# Substitutions in a minibinder against a DUF2190 family protein

The target was a DUF2190 family protein from Romboutsia.

Target sequence: MARYIRKGDTVQKLNNTEQVILYGDVVKLSTRIGIAASTINPGEVGTVNIVGVYEIKAESDEVLAIGETVYLNESGNITKTVGNVVVGIAVEDKASGTPFARVKIG

Starting minibinder: SEEERRRIYYKERFMRILQLQRPDPDPPPIPDNLKELFGPDGRRLNPKGRREFRRVMRELLRLLGPNDPDYPYVKYRYDELQRQ

The predicted pose of the binder on its target:
Amino acid sequence: MARYIRKGDTVQKLNNTEQVILYGDVVKLSTRIGIAASTINPGEVGTVNIVGVYEIKAESDEVLAIGETVYLNESGNITKTVGNVVVGIAVEDKASGTPFARVKIG
Amino acid sequence: SEEERRRIYYKERFMRILQLQRPDPDPPPIPDNLKELFGPDGRRLNPKGRREFRRVMRELLRLLGPNDPDYPYVKYRYDELQRQ
Repeated sequence: MARYIRKGDTVQKLNNTEQVILYGDVVKLSTRIGIAASTINPGEVGTVNIVGVYEIKAESDEVLAIGETVYLNESGNITKTVGNVVVGIAVEDKASGTPFARVKIG
Repeated sequence: SEEERRRIYYKERFMRILQLQRPDPDPPPIPDNLKELFGPDGRRLNPKGRREFRRVMRELLRLLGPNDPDYPYVKYRYDELQRQ
């Protein structure tokens, strides 16, 4: 059984680090990611987008096809190599040499 | 440090100017402090905006250095603007 609460496009996230989270930063959310909807100073709670199509820096020499599942590696880049942090799917083809991917998260 | 504060400033400014150029059918309004950089449709940079975005990316590239993980993406956008 399930009860509707809300559309769920965002979460509220405490920045419990010493680092500023900048507007547009990729934010790790356990095994998933979000995108900071505003700058979040240390000790503040801010909004993080968890649904949407985003352009995120990626492994330059990898080719992606639409629909491929992509992950976030330790360098903070989108990769097709399976890892512990799932980003989502590629929504555009990516050629080798392009330093970003366009992906749907959430 | 001063250098770290400048890097944070230019990275945030880069991201805001970049994000406002998105082809969204119902875009968010452009902040008042950035309105002067955009043309009448509010999606494309005007000549002043192109000069400012170029300046912002140039400074950010200098502050990052070529070994920073963010450098390739900023460089790609910098080179893209130069070709327009």

All structures and binding outcomes described here were predicted computationally, not measured.

## Variant 1: E4Q/Y76A

Binder Glu4, in helix 1, grazed target Gln19, while Tyr76, in helix 3, lay against target Pro99 and Phe100. The pair was predicted to be severely damaging, and the starting design remained the reference, the best design so far. No reliable binding pose emerged. Losing the tyrosine ring was a plausible cause, although E4Q could have contributed.

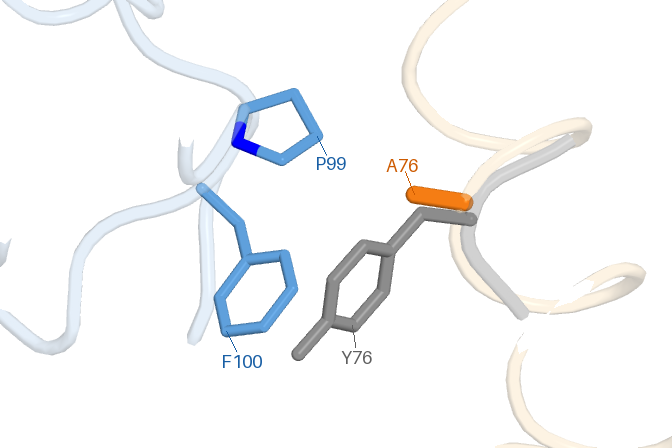
Y76A is shown near target Pro99 and Phe100, with the old side chain gray, the new one orange and target residues blue. The close-ups each come from a single predicted structure, whose polar contacts are dashed; the discussion ignores those that don't recur across predictions.

## Variant 2: I8L

Ile8, in binder helix 1, rested on target Leu22. Predicted binding was stronger with leucine, and this variant became the reference. Leu8 reached target Val20 as well as Leu22. The two side chains are isomers, but leucine branches farther from the backbone, which probably suited this hydrophobic patch.

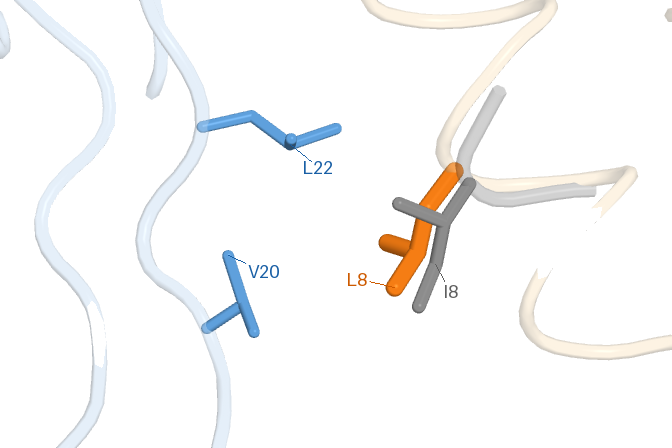
I8L is shown beside target Val20 and Leu22.

## Variant 3: E12Y/R77Y

Binder Glu12, in helix 1, hydrogen-bonded to target Thr39. Arg77, in helix 3, formed a salt bridge with target Glu55 but sat near the like charge of target Arg102. Predicted binding was about unchanged, so the reference stayed. Tyr12 covered target Leu22 and Tyr23, Tyr77 hydrogen-bonded to target Glu55 and packed against it and Phe100, and binder Asp70 gained a salt bridge with target Lys57. These gains may have merely offset the lost polar interactions.

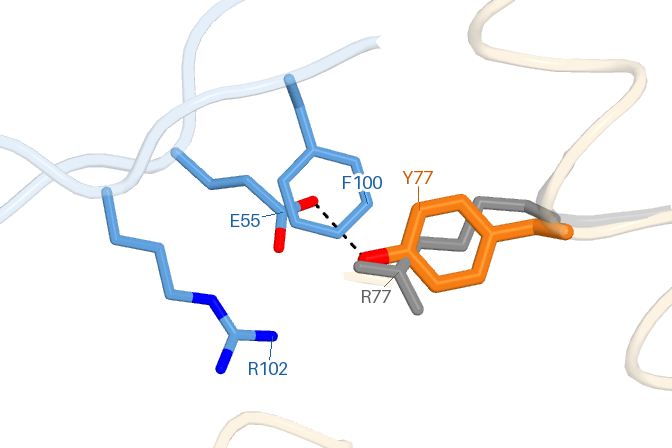
R77Y is shown with target Glu55, Phe100 and Arg102.

## Variant 4: Y76D

Binder Tyr76, which lay on target Pro99 and Phe100, was now changed alone. Aspartate was predicted to be damaging and was dropped. It kept Pro99 but lost Phe100, although binder Tyr73 picked up target Lys57. A short, charged side chain was probably a poor substitute for a ring on this nonpolar surface.

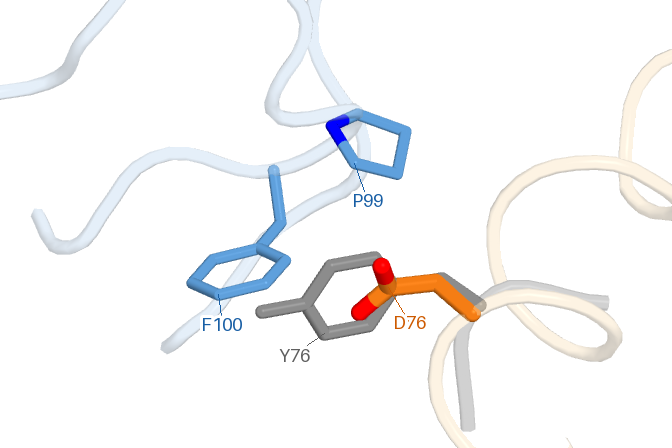
Y76D is shown near target Pro99 and Phe100.

## Variant 5: R16W/Q19M/Y73K/Y76E

In binder helix 1, Arg16 leaned on target Tyr23 and Gln19 brushed it. In helix 3, Tyr73 hydrogen-bonded to target Glu55 and packed against it and Phe100, while Tyr76 covered target Pro99 and Phe100. Predicted binding was far weaker, and the set was discarded. The binder could not be placed reliably, perhaps because charged side chains had replaced both rings on target Phe100.

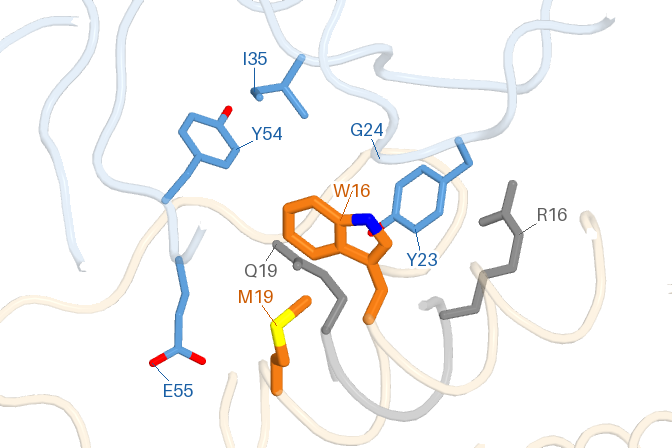
R16W/Q19M is shown with target Tyr23, Gly24, Ile35, Tyr54 and Glu55.

## Variant 6: E4R/R16F

Binder Glu4 made glancing contact with target Gln19, and Arg16 rested on target Tyr23. The pair was predicted to be damaging and was not kept. Both new residues retained those partners, and binder Asp70 gained a salt bridge with target Lys57, so the contacts did not explain the decline.

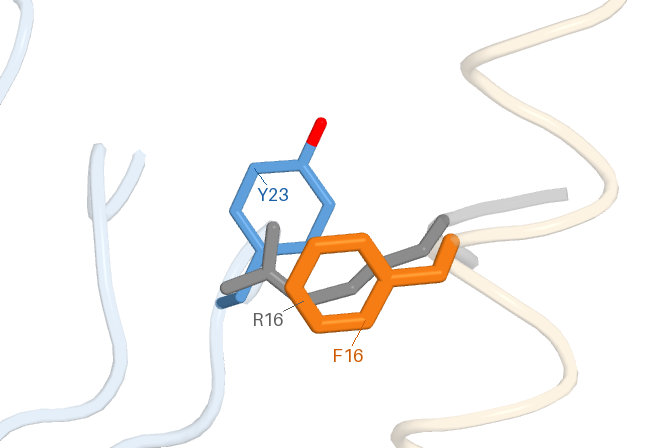
R16F is shown beside target Tyr23.

## Variant 7: R77Y

Binder Arg77, paired with target Glu55 and close to target Arg102, was replaced on its own. The substitution was predicted to be tolerated, without displacing the reference. Tyr77 again hydrogen-bonded to target Glu55 and lay against it and Phe100, while binder Tyr73 gained target Lys57. Added packing and relief from charge repulsion apparently balanced the lost salt bridge.

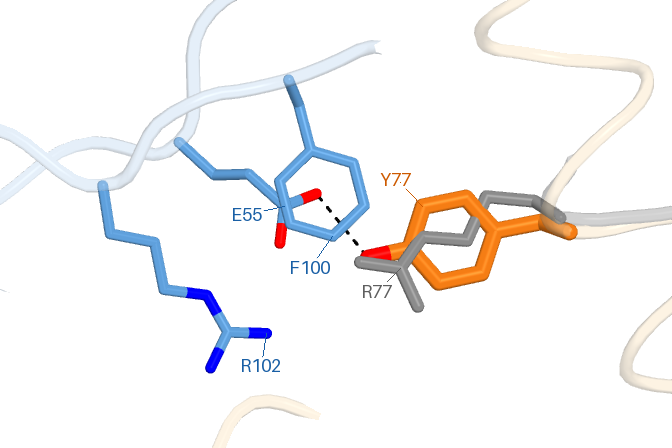
R77Y is shown among target Glu55, Phe100 and Arg102.

## Variant 8: M15R/D70E

Met15, in binder helix 1, packed against target Tyr23, and Asp70, in helix 3, skimmed target Lys57. Together the substitutions were predicted to be advantageous, giving a new reference. Arg15 kept the packing, hydrogen-bonded to the backbone of target Tyr23, and took over a salt bridge with target Asp25 from binder Lys11. Glu70 still only skimmed Lys57. Arginine's long stem and charged tip offered the likelier explanation, though neither substitution was tested alone.

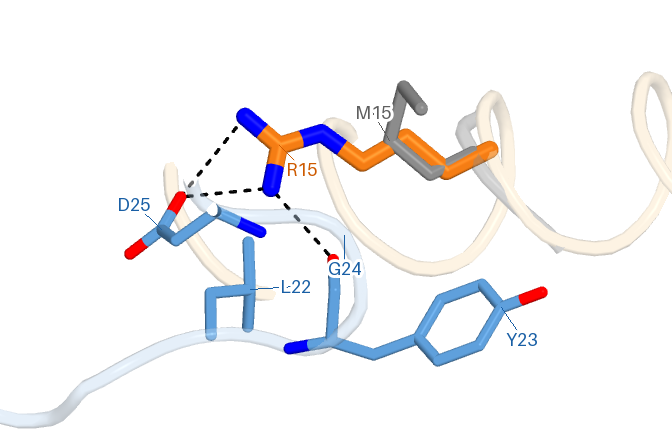
M15R is shown with target Leu22, Tyr23, Gly24 and Asp25.

## Variant 9: E12Y/R77Y

This pair returned in a reference that now carried Arg15 and Glu70. Here binder Glu12 touched target Leu22 and Tyr23 besides hydrogen-bonding to Thr39, while Arg77 still bridged to target Glu55 near Arg102. Predicted binding was stronger, and both tyrosines were carried forward. Their contacts matched those in variant 3, so contacts alone did not explain the different outcome. A substitution's value can depend on the surrounding sequence.

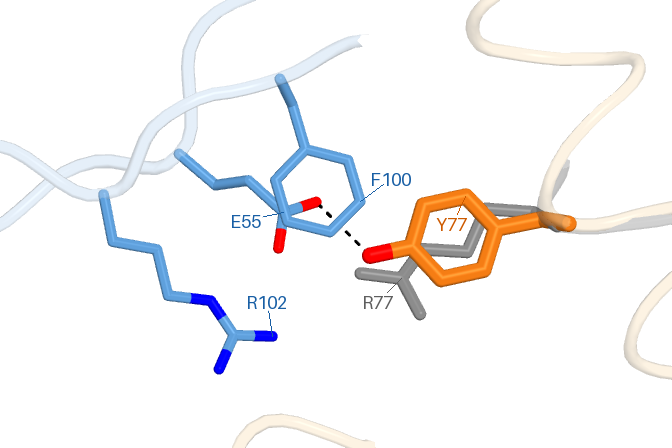
R77Y is shown next to target Glu55, Phe100 and Arg102.

## Variant 10: L20G/R22N/P27N/P69E

Binder Leu20, in helix 1, and the loop residues Arg22 and Pro27 had no lasting target contact. Pro69, in a loop before helix 3, grazed target Lys57 and Ser75. The combination was predicted to be advantageous and became the reference. Only Glu69 engaged the target, forming a salt bridge with Lys57 and resting on Ser75. That charge pairing was a likely contributor, but the other substitutions might have acted through the binder's conformation.

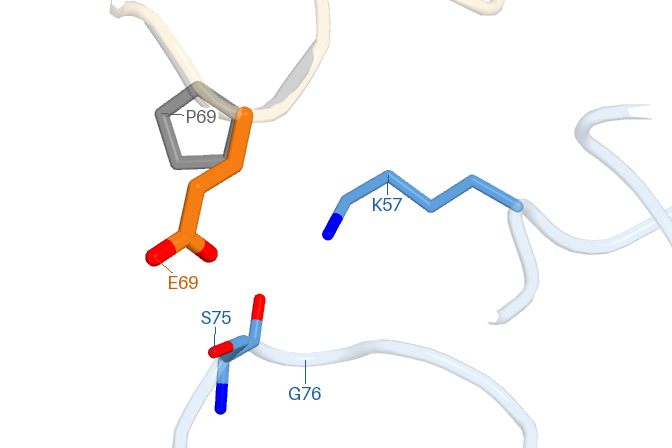
P69E is shown with target Lys57, Ser75 and Gly76.

## Variant 11: K11Q/Y12E/R15M/E69P

Binder Lys11 lay on target Leu22, and Tyr12 on Leu22 and Tyr23. Arg15 held target Tyr23 and Asp25, and Glu69 held target Lys57 and Ser75. Far weaker predicted binding ruled this variant out. Gln11 kept its packing, and Glu12 regained target Thr39 but lost Leu22. Met15 only packed on Tyr23, and Pro69 scarcely reached Lys57. Losing the salt bridges and the backbone hydrogen bond probably accounted for much of the decline.

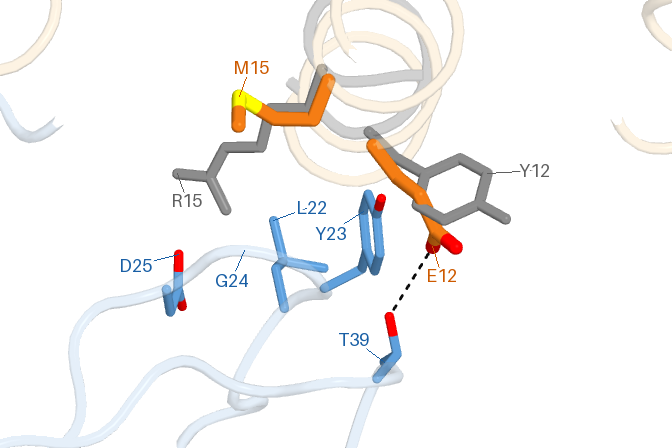
Y12E/R15M is shown with target Leu22, Tyr23, Gly24, Asp25 and Thr39.

## Variant 12: E4M/P72N/Y76W/Y77F

Binder Glu4 brushed target Gln19, and Pro72, in helix 3, brushed target Pro99. Tyr76 covered target Pro99 and Phe100, while Tyr77 engaged target Glu55 and Phe100. The set was predicted to be damaging, and the reference stood. Met4 lost contact, whereas Asn72 and Trp76 kept their partners. Phe77, lacking a hydroxyl, retained only Phe100, and binder Tyr73 also released target Glu55. This suggested that aromatic packing alone could not replace the hydrogen bonds to that carboxylate.

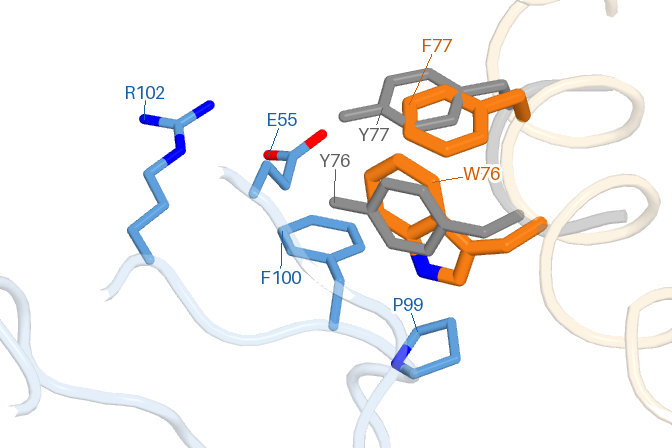
Y76W/Y77F is shown with target Glu55, Pro99, Phe100 and Arg102.

## Variant 13: K11Y/E70D

Binder Lys11 rested on target Leu22, and Glu70 lightly touched target Lys57. Predicted binding fell sharply, and neither substitution was kept. Asp70 formed a salt bridge with Lys57, but Tyr11 made no stable contact. Binder Tyr12 also lost target Leu22, and Arg15 stopped packing on target Tyr23. The bulky ring may have unsettled helix 1, outweighing the new bridge.

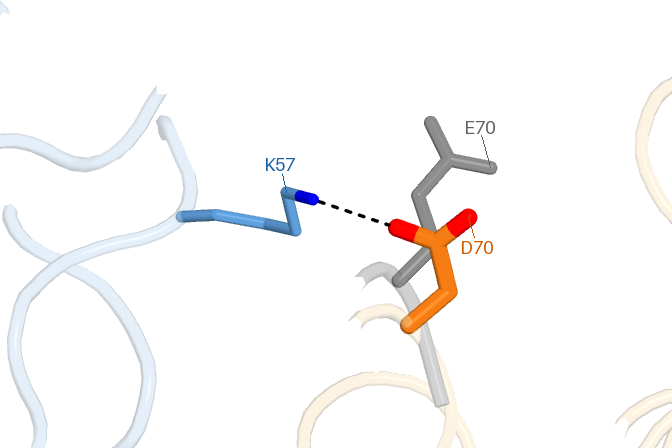
E70D is shown beside target Lys57.

## Variant 14: R15W/Y73M/Y76K/Y77F

Binder Arg15 gripped target Tyr23 and Asp25. Tyr73 and Tyr77 hydrogen-bonded to target Glu55 and shared Phe100 with Tyr76; Tyr73 also touched target Lys57, and Tyr76 target Pro99. This variant was predicted to be severely damaging and was set aside. No dependable pose was found, plausibly because both binding helices lost key polar groups at once.

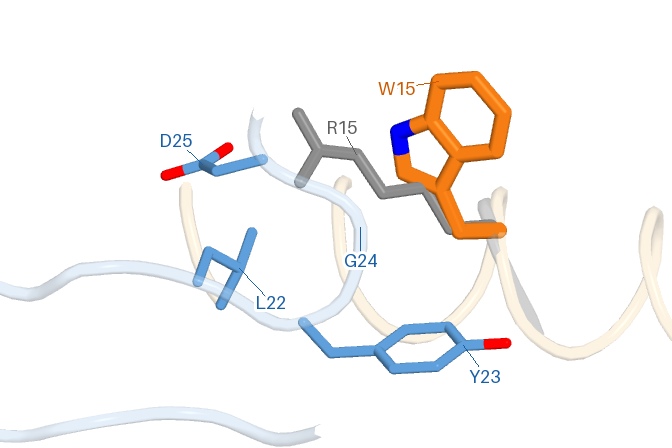
R15W is shown with target Leu22, Tyr23, Gly24 and Asp25, with the variant laid onto the earlier design's pose.

## Variant 15: Y12I/R15N/R16I/Y73H

Binder Tyr12, Arg15 and Arg16 clustered on target Tyr23, with Tyr12 also reaching Leu22 and Arg15 reaching Asp25. Tyr73 engaged target Glu55, Lys57 and Phe100. Predicted binding was much weaker, so the reference was retained. Ile12, Asn15 and Ile16 all disengaged, and binder Lys11 lost target Leu22. His73 kept Glu55 and Phe100, while binder Pro72 packed on target Pro99 and Tyr77 hydrogen-bonded to target Arg102. Helix 3 apparently could not compensate for the shorter side chains of helix 1.

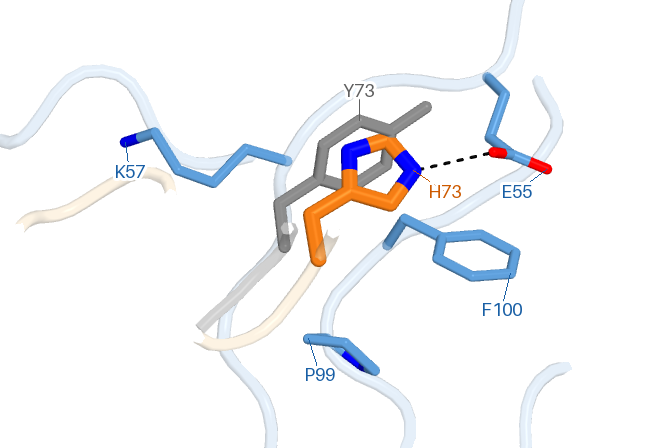
Y73H is shown with target Glu55, Lys57, Pro99 and Phe100.

## Variant 16: R16K/L18F/E69M/Y77S

In binder helix 1, Arg16 lay on target Tyr23, while Leu18 had no regular target partner. Glu69 contacted target Lys57 and Ser75, and Tyr77 contacted target Glu55 and Phe100. The combination was predicted to be highly damaging and went no further. Its pose was uncertain, though removing the charge at 69 and the ring at 77 was a reasonable explanation.

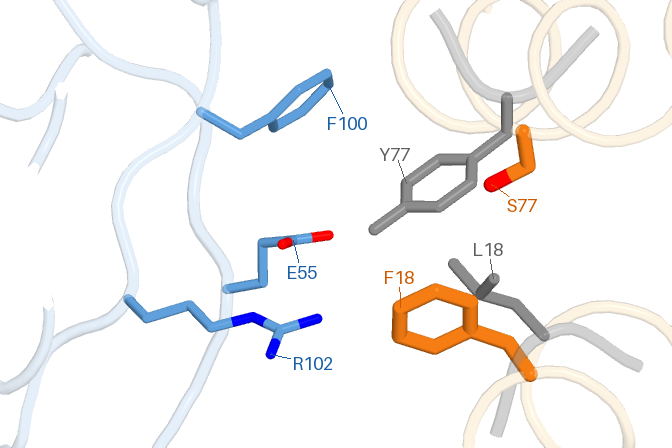
Y77S/L18F is shown with target Glu55, Phe100 and Arg102.

## Variant 17: Y12W/Y77G

Binder Tyr12 spanned target Leu22 and Tyr23, and Tyr77 bound target Glu55 and Phe100. A large loss of binding was predicted, and the pair was dropped. The binder shifted, with Trp12 touching only Leu22 and Gly77 out of contact. Glycine offers no side chain and tends to destabilize helices, but the larger ring at 12 could also have contributed.

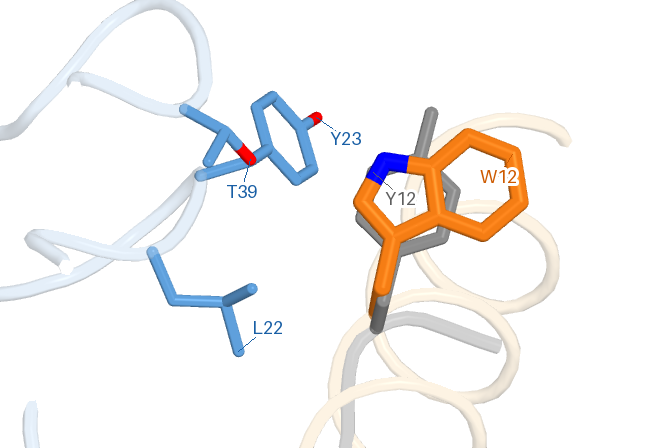
Y12W is shown with target Leu22, Tyr23 and Thr39.

## Variant 18: E69S/Y73N

Binder Glu69 bridged to target Lys57 and touched Ser75. Tyr73 hydrogen-bonded to target Glu55 and packed against it, Lys57 and Phe100. Predicted binding was weaker, leaving the reference in place. Ser69 only grazed Lys57, and Asn73 kept Lys57 and Phe100 but lost Glu55. The shorter, neutral side chains probably could not maintain the polar pairings.

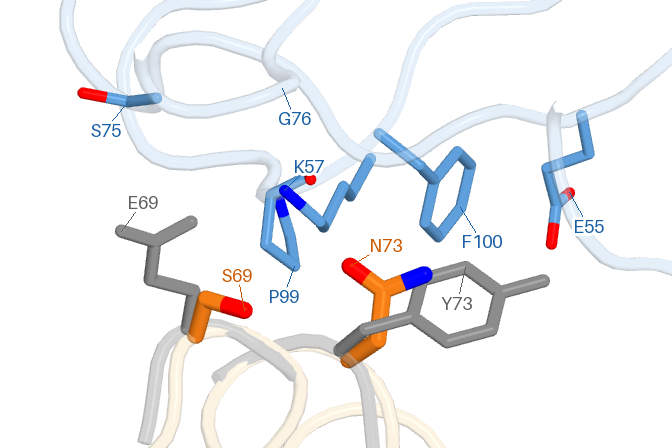
Y73N/E69S is shown with target Glu55, Lys57, Ser75, Gly76, Pro99 and Phe100.

## The final design

Variant 10 was the best overall, carrying I8L/E12Y/M15R/L20G/R22N/P27N/P69E/D70E/R77Y. Its interface was modelled with confidence, and its predicted binding was far stronger than that of the starting design.

Final sequence: SEEERRRLYYKYRFRRILQGQNPDPDNPPIPDNLKELFGPDGRRLNPKGRREFRRVMRELLRLLGPNDEEYPYVKYYYDELQRQ

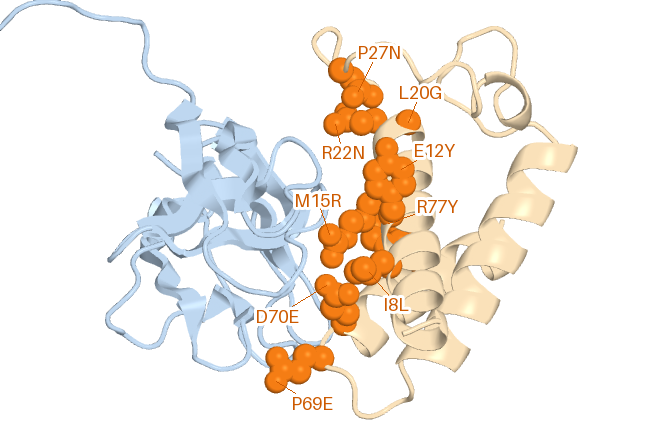
The final complex is shown with the target pale blue, the binder pale orange and side chains that differ from the start as orange spheres.

## What the predictions favored

On binder helix 1, the predictions favored leucine at 8 against target Val20 and Leu22, and long side chains at 11, 12, 15 and 16 around target Leu22 and Tyr23. Lys11, Tyr12 and Arg16 supplied packing, while Arg15 also reached the Tyr23 backbone and Asp25.

At the other patch, they favored binder Glu69 opposite target Lys57, an aromatic ring at 76 over target Pro99 and Phe100, and tyrosines at 73 and 77, whose rings met Phe100 and whose hydroxyls suited target Glu55.

They argued against shortening these side chains, placing an acid at 76, or giving up the hydrogen bonds to target Glu55. Variants with new aromatic residues at 11, 15 or 16 also fared worse. Only the effects of I8L, Y76D and R77Y were isolated, so the other preferences remained inferences from combined substitutions.